The starting design is a 63-residue helical minibinder against a Colwellia protein containing a solute-binding protein family 3/N-terminal domain.

Target: MSYKYLLLIVFSWSLQVGANDTINIASDEWCPYICNEDNKPGILIEIINEIAEAQGYDVNFTLMPLDRSLRLLQQSKLDMVLALTKEHIEAFDLRQSQEVYGGLYNDFYVSNETQWKFSTVENLKNFIEQGNILGLINGYEYGSAVSRLKETSGEFIFLASGDKPLSSALKMLSKQRITVLLDSRFNVEYEIQDKKITNLQYAGTQGIFVPLYIGFAPDTTLNYISTFDKGLIKLRTKGQLSKILQRYGISDWHSKK

Starting binder: SGIYFENEEYQEKFLDMIDEFKGLSIEEGRRIIKELKEKYKDDPIMQQILRPVAKVFKRKKAQ

A model of the two together, with the target as the first chain:
């Protein structure tokens, strides 16, 4: 037998090294949940990476606007979109995690130059109709009262967009290009500290805890979803979730009262 | 349904106009808005930018 056949056998054997299945995930930047940084990718990405590694999956994360990621997920061109509300899940006919993966309170922020505090949606409506611009993120959910406000007073509501919409909105607010911002307390406070923004202040809250979920493509099996839910429970029980959260200065949403 | 610009350049034009109009008197702002609306009457992108600028400026100055 010639050495040519032996070399072909060895070469053929080397080419049979397997590859892991890949999870395709997309979301916009929304630190500390989704940071898109090599050393500090964000809480939700770290959770998925831990579960995926234990299951032998590779993770492919793409930064993109939320509205686009939801459309691609609905078409089964992605496997997951992170940090979704029940309203997103219902609107796009998606499957969802049973476990909660994060949460938020939507708070109002103004510059230090602005003398205003939120009390009711009517108070907000009156404020913006005086020519004050409310900043929101395009494709985010803020409850039905704000959705109706977008219909009646939309010319005073700016919808930030892109890959890094919260960072953009906070820069606009700090430069007084918008007057008031409504977004998650945890994400806004994290960005204010991280970017060393000094001229913004809290101006009230919607006062409602909003749980967040993983959205899955419509054709995702229940067993696939259950893998991640069981993985989160295991991370929590073994103390690894607390270690992840501590790196970002965030408390576990599971114990919120 | 809110002020939305998919194109970042158009978003920046809107924000730049908001900044510029902050320093204008009522008379100056109304005149310039009228001139820009006529100048760009056949430009739907510029009309999309000018409409919210005009509303914001007019409401602030009325207070």

Near the binder's N-terminus, Ile3 makes backbone hydrogen bonds with target strand residues Ile157 and Leu159. Binder helix 1 rests Gln11 and Phe14 on target Phe158 and surrounds target Arg177 with Glu12, Leu15, Asp16 and Asp19. Helix 3 covers target Phe156 with Lys55, Val56 and Arg59. All structures and binding effects here are computed estimates that only experiments could confirm.

Each round edits the template, meaning the best design so far.

## Round 1: R59F

With R59F in helix 3, the binder is predicted to bind about as well as before, and the template stays. Phenylalanine gives up arginine's hydrogen bond to the backbone of target Glu129 but still lies against Gln130 and Phe156. Packing may therefore matter more here than that bond.

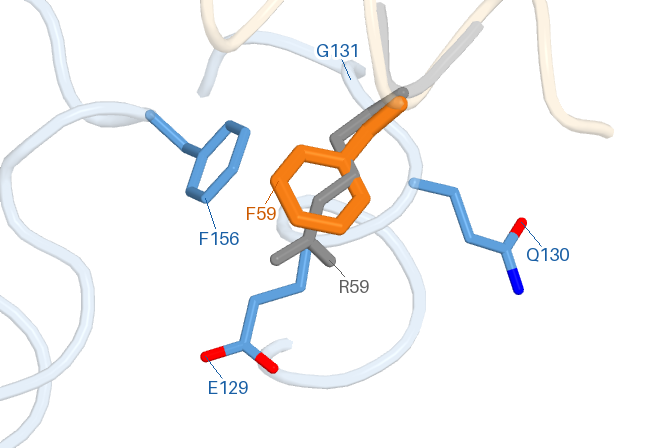
R59F near target Glu129, Gln130 and Phe156, with the old side chain gray, the new one orange and target residues blue. These views use one predicted model apiece and draw its polar contacts as dashes; the text follows the consensus of the predictions, so the two can differ.

## Round 2: E12L/L15Y

E12L/L15Y, in helix 1, is predicted to bind far worse and is dropped. In the template, Glu12 forms a salt bridge with target Arg177, and Leu15 fits against Met172 and Arg177. The variant cannot be placed reliably. Tyrosine may be too bulky for leucine's space, though either edit could be responsible.

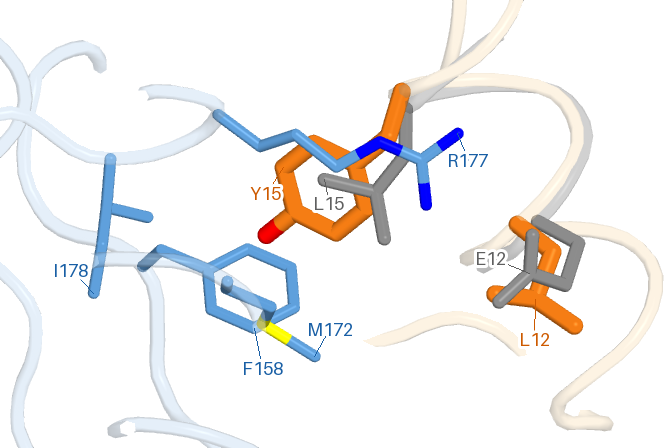
E12L/L15Y laid onto the template's pose, with target Phe158, Met172, Arg177 and Ile178.

## Round 3: S1I

The N-terminal edit S1I gives a design predicted to bind far worse, so Ser1 stays. That serine only grazes target Lys150, Gly154 and Leu159, yet with isoleucine the binder's position becomes uncertain. Such faint contacts do not explain the loss.

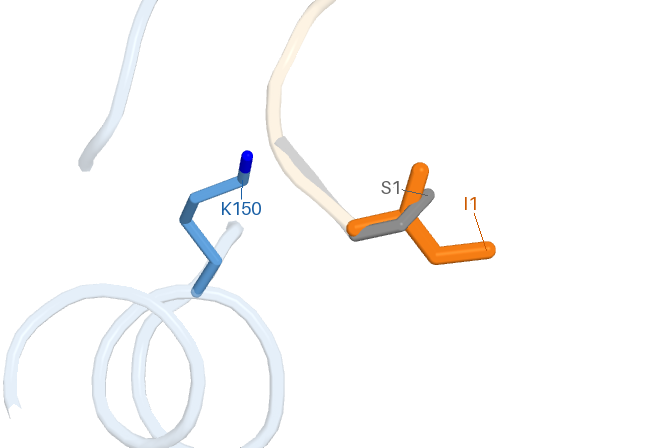
S1I beside target Lys150.

## Round 4: E12R

E12R reverses a charge in helix 1 and is predicted to bind far better, becoming the template. The salt bridge from Glu12 to target Arg177 disappears, and Arg12 hardly reaches that residue. Meanwhile, binder Leu15 gains packing against target Phe158 and a backbone hydrogen bond to Arg177. With Asp16 and Asp19 already pairing with that arginine, a third acid may be unnecessary, and replacing it may let the helix settle more closely.

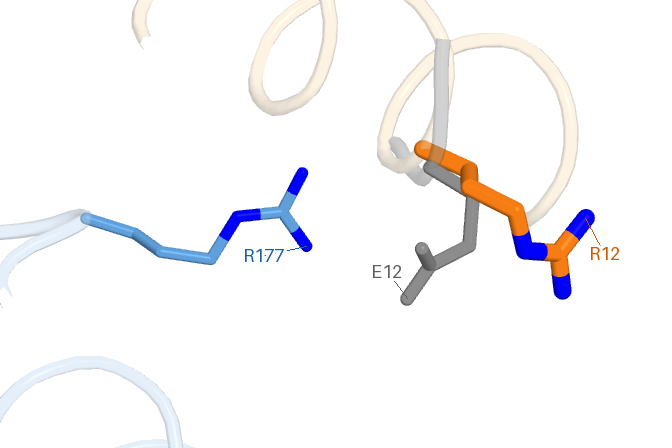
E12R beside target Arg177.

## Round 5: Q11M/D19E

Carrying Q11M/D19E in helix 1, the binder is predicted to bind far worse, and neither edit is kept. Gln11 had rested on target Phe158, while Asp19 paired with Arg177. No dependable pose emerges for the variant. Glutamate's extra length could misplace the charge, but that cannot be separated from the loss of glutamine's polar amide.

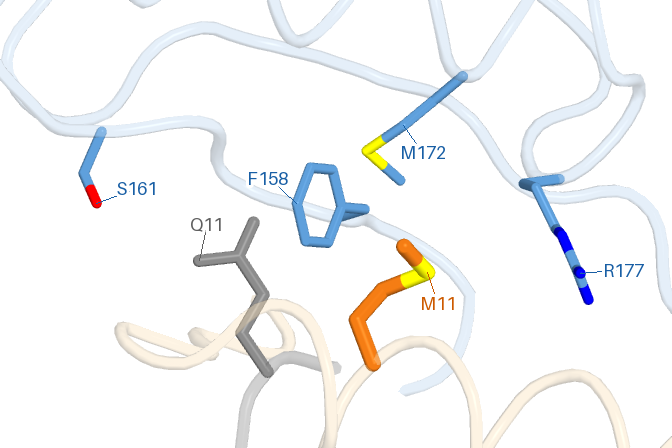
Q11M with target Phe158, Ser161, Met172 and Arg177.

## Round 6: K55E

K55E, in helix 3, is predicted to bind far worse and is set aside. Lys55 lies against target Glu155 and Phe156 and forms a salt bridge with the former. Glu55 scarcely meets either, and binder Gln63 loses contact with target Gln130. The likely cause is repulsion between two acids where opposite charges had attracted.

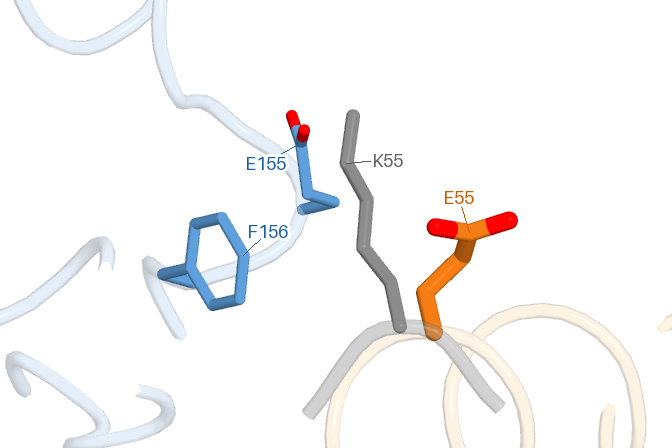
K55E beside target Glu155 and Phe156.

## Round 7: Y4F/F5I

The loop edits Y4F/F5I yield a binder predicted to bind far worse, leaving the template unchanged. Phe4 retains tyrosine's contacts with target Asn138 and Leu159 and adds Ser161, while position 5 trades a glancing contact with Ser161 for one with Phe158. Farther away, binder Leu15 loses the interactions gained in round 4, and binder Arg51 leaves target Glu155. One or both edits may disturb how the helices sit.

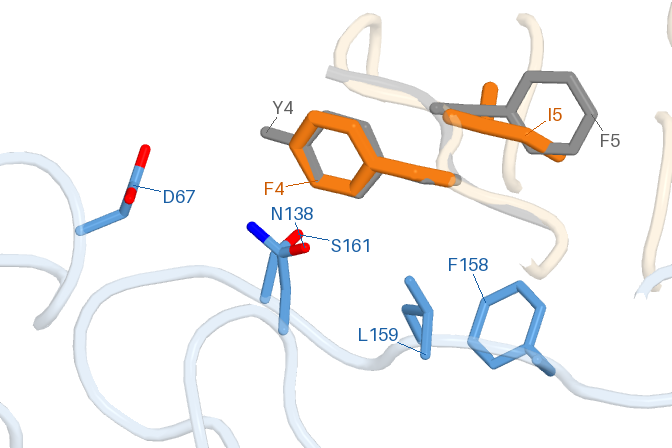
Y4F/F5I with target Asn138, Phe158, Leu159 and Ser161.

## Round 8: L36N/K60R

L36N/K60R is predicted to bind better, and both edits enter the template. In helix 3, Lys60 touched target Gly131 and hydrogen-bonded to Asn132. Arg60 stays against Gly131 and bonds to its backbone instead, while binder Arg51 loses contact with target Glu155. Position 36, in helix 2, has no lasting target contact before or after. Arginine suits an exposed loop carbonyl, but an indirect contribution from Asn36 remains possible.

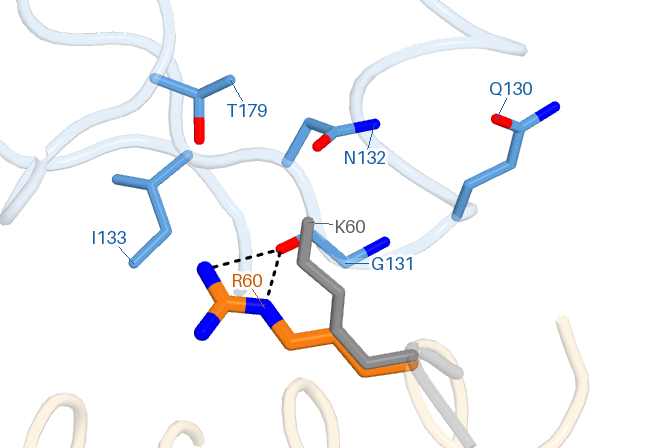
K60R near target Gln130, Gly131, Asn132 and Ile133.

## Round 9: I3V/I18L

With I3V/I18L, the design is predicted to bind far worse, so both isoleucines stay. In the N-terminal loop, Val3 preserves the backbone bonds to target Ile157 and Leu159 but no longer packs against Ile157 or Phe158. In helix 1, Leu18 still meets target Ile133.

Helix 3 gains contacts, including a salt bridge from Arg59 to target Glu129. However, binder Leu15 loses target Met172 and its hydrogen bond to Arg177, and binder Lys22 loses its bond to target Gln176. These small changes in shape seem to favor helix 3 at the expense of helix 1.

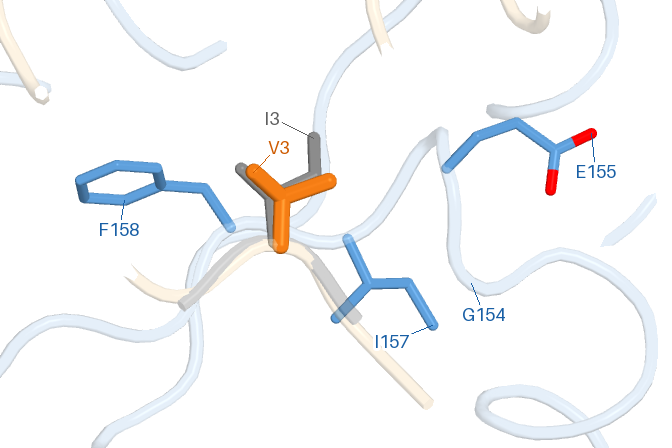
I3V with target Gly154, Glu155, Ile157 and Phe158.

## Round 10: D16Y/I18F

D16Y/I18F puts two aromatic rings into helix 1 and is predicted to bind far worse. The template keeps Asp16, which pairs with target Arg177, and Ile18, which touches target Ile133. The variant's placement is uncertain, so the lost charge and crowding by the rings are only plausible explanations.

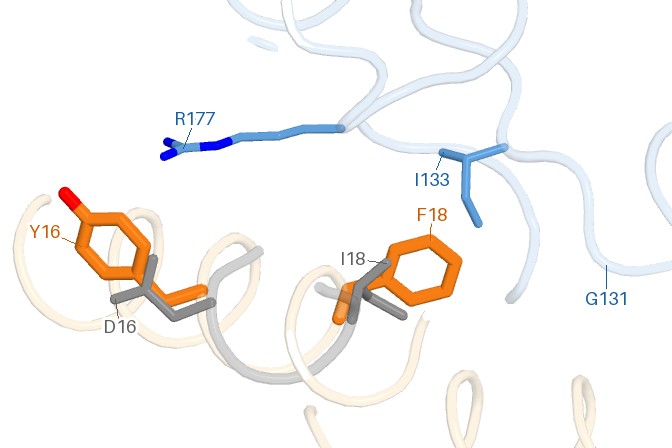
D16Y/I18F laid onto the template's pose, with target Gly131, Ile133 and Arg177.

## Round 11: K22R

K22R, in the loop after helix 1, is predicted to bind far worse and is discarded. Lys22 donates a hydrogen bond to the backbone of target Gln176, whereas Arg22 only brushes Gln176 and Arg177. Since the charge is unchanged, lysine's reach and compact tip probably matter.

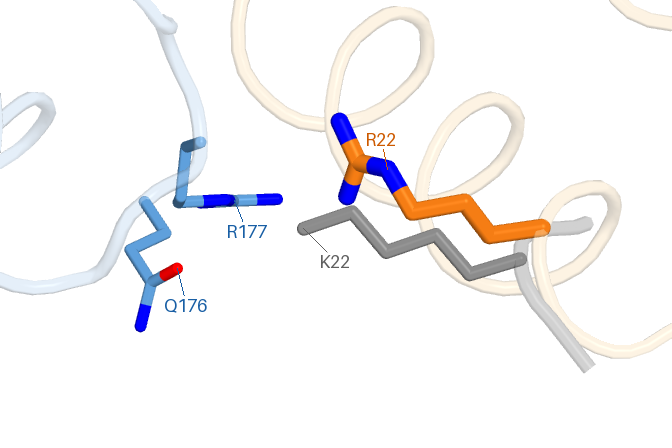
K22R beside target Gln176 and Arg177.

## Round 12: F14K/P52A

The F14K/P52A variant is predicted to bind better and becomes the template. In helix 1, Phe14 had lain against target Phe158, while Lys14 hydrogen-bonds to the backbone of Gly154, Glu155 and Ile157. In helix 3, Ala52 touches target Glu155 as proline did.

The binder also shifts. Its Ile3 loses packing with target Glu155 and Ile157 and its backbone bond to Ile157, while its Phe5 settles against target Lys150, Gly154 and Ile157. Lysine's amino group suits clustered carbonyls, and alanine generally favors a helix more than proline does, so either edit or both may help.

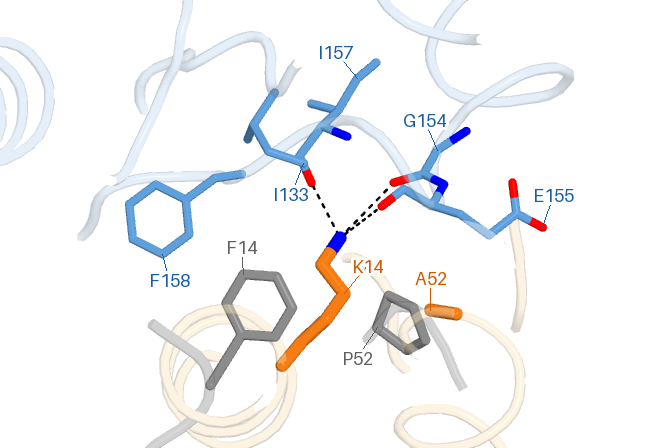
F14K/P52A with target Gly154, Glu155, Ile157 and Phe158.

## Round 13: F5L/D19S

F5L/D19S is predicted to bind far worse and is not carried forward. In the loop, Leu5 meets the same target residues as Phe5: Lys150, Gly154, Ile157 and Leu159. In helix 1, Ser19 loses aspartate's packing and salt bridge with target Arg177. Binder Leu15 trades target Ile178 for Ile133, and binder Glu6 and Glu8 release target Asn138 and Ser161, respectively. The missing salt bridge is a likely contributor, though neither edit is tested alone.

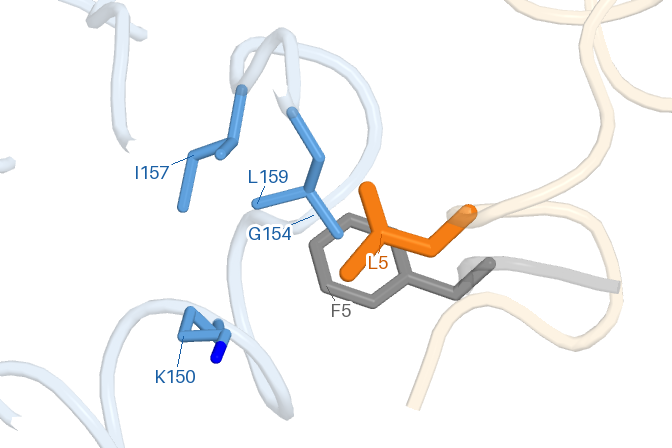
F5L among target Lys150, Gly154, Ile157 and Leu159.

## Round 14: E6D/Q63N

Shortening two loop side chains with E6D/Q63N leaves predicted binding essentially unchanged, and the template stands. Asp6 keeps the backbone hydrogen bond with target Asn138, and Asn63 still rests on target Gln130. Neither contact appears to need the longer side chain.

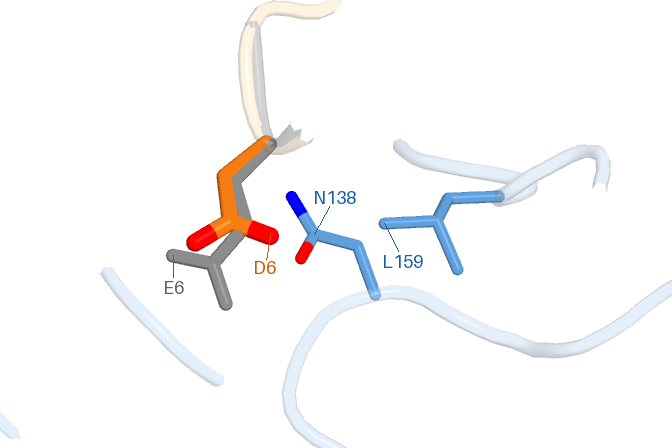
E6D near target Asn138 and Leu159.

## Round 15: K14E/R60N

With K14E/R60N, the binder is predicted to bind far worse, and both edits are rejected. Lys14 and Arg60 had anchored helices 1 and 3 to the target backbone, around Glu155 and at Gly131. The variant has no trustworthy pose. Glutamate cannot donate lysine's hydrogen bonds and may be repelled by target Glu155, while asparagine may fall short of Gly131.

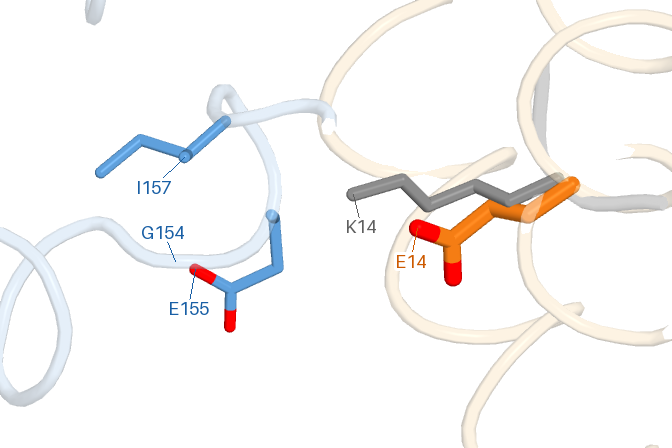
K14E laid onto the template's pose, with target Gly154, Glu155 and Ile157.

## What the predictions favor

The best design is the round 12 template, which carries E12R/F14K/L36N/P52A/K60R and is predicted to bind far better than the start.

Final binder: SGIYFENEEYQRKKLDMIDEFKGLSIEEGRRIIKENKEKYKDDPIMQQILRAVAKVFKRRKAQ

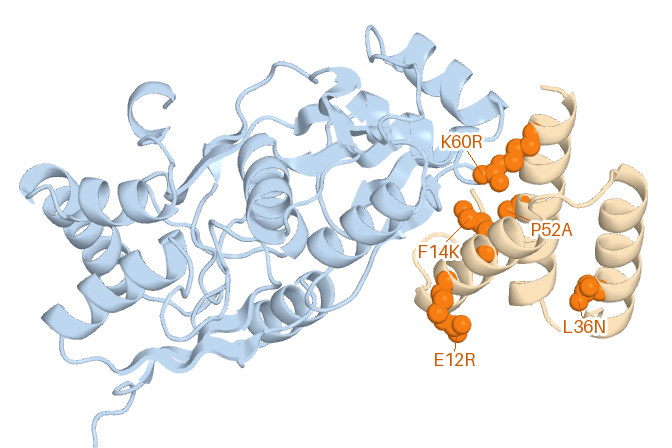
The final complex, with the target pale blue, the binder pale orange and side chains that differ from the start as orange spheres.

In this confidently modelled interface, the nonpolar contacts come chiefly from binder Phe5 on target Ile157 and Leu159, Leu15 on target Phe158 and Ile178, and Val56 on target Ile133 and Phe156. Binder Gln11 both packs against the target strand and bonds to its backbone at Leu159.

Around these, the predictions favor aspartates at binder positions 16 and 19 for target Arg177, with arginine preferred over a third acid at 12. They favor lysine at 55 opposite target Glu155, and lysine over arginine at 22. Long hydrogen-bond donors, Lys14 and Arg60, appear to suit the exposed target backbone. The evidence at 12, 22 and 55 comes from single edits, while that at 14, 16, 19 and 60 comes from pairs. Positions 6, 59 and 63 tolerate the replacements tried.

The predictions argue against an acid at 55 or isoleucine at 1. Less directly, they disfavor an acid at 14, aromatic rings at 15, 16 or 18, and smaller side chains at 3 or 5. Even conservative edits deserve caution if they loosen helix 1 from target Phe158 and Arg177.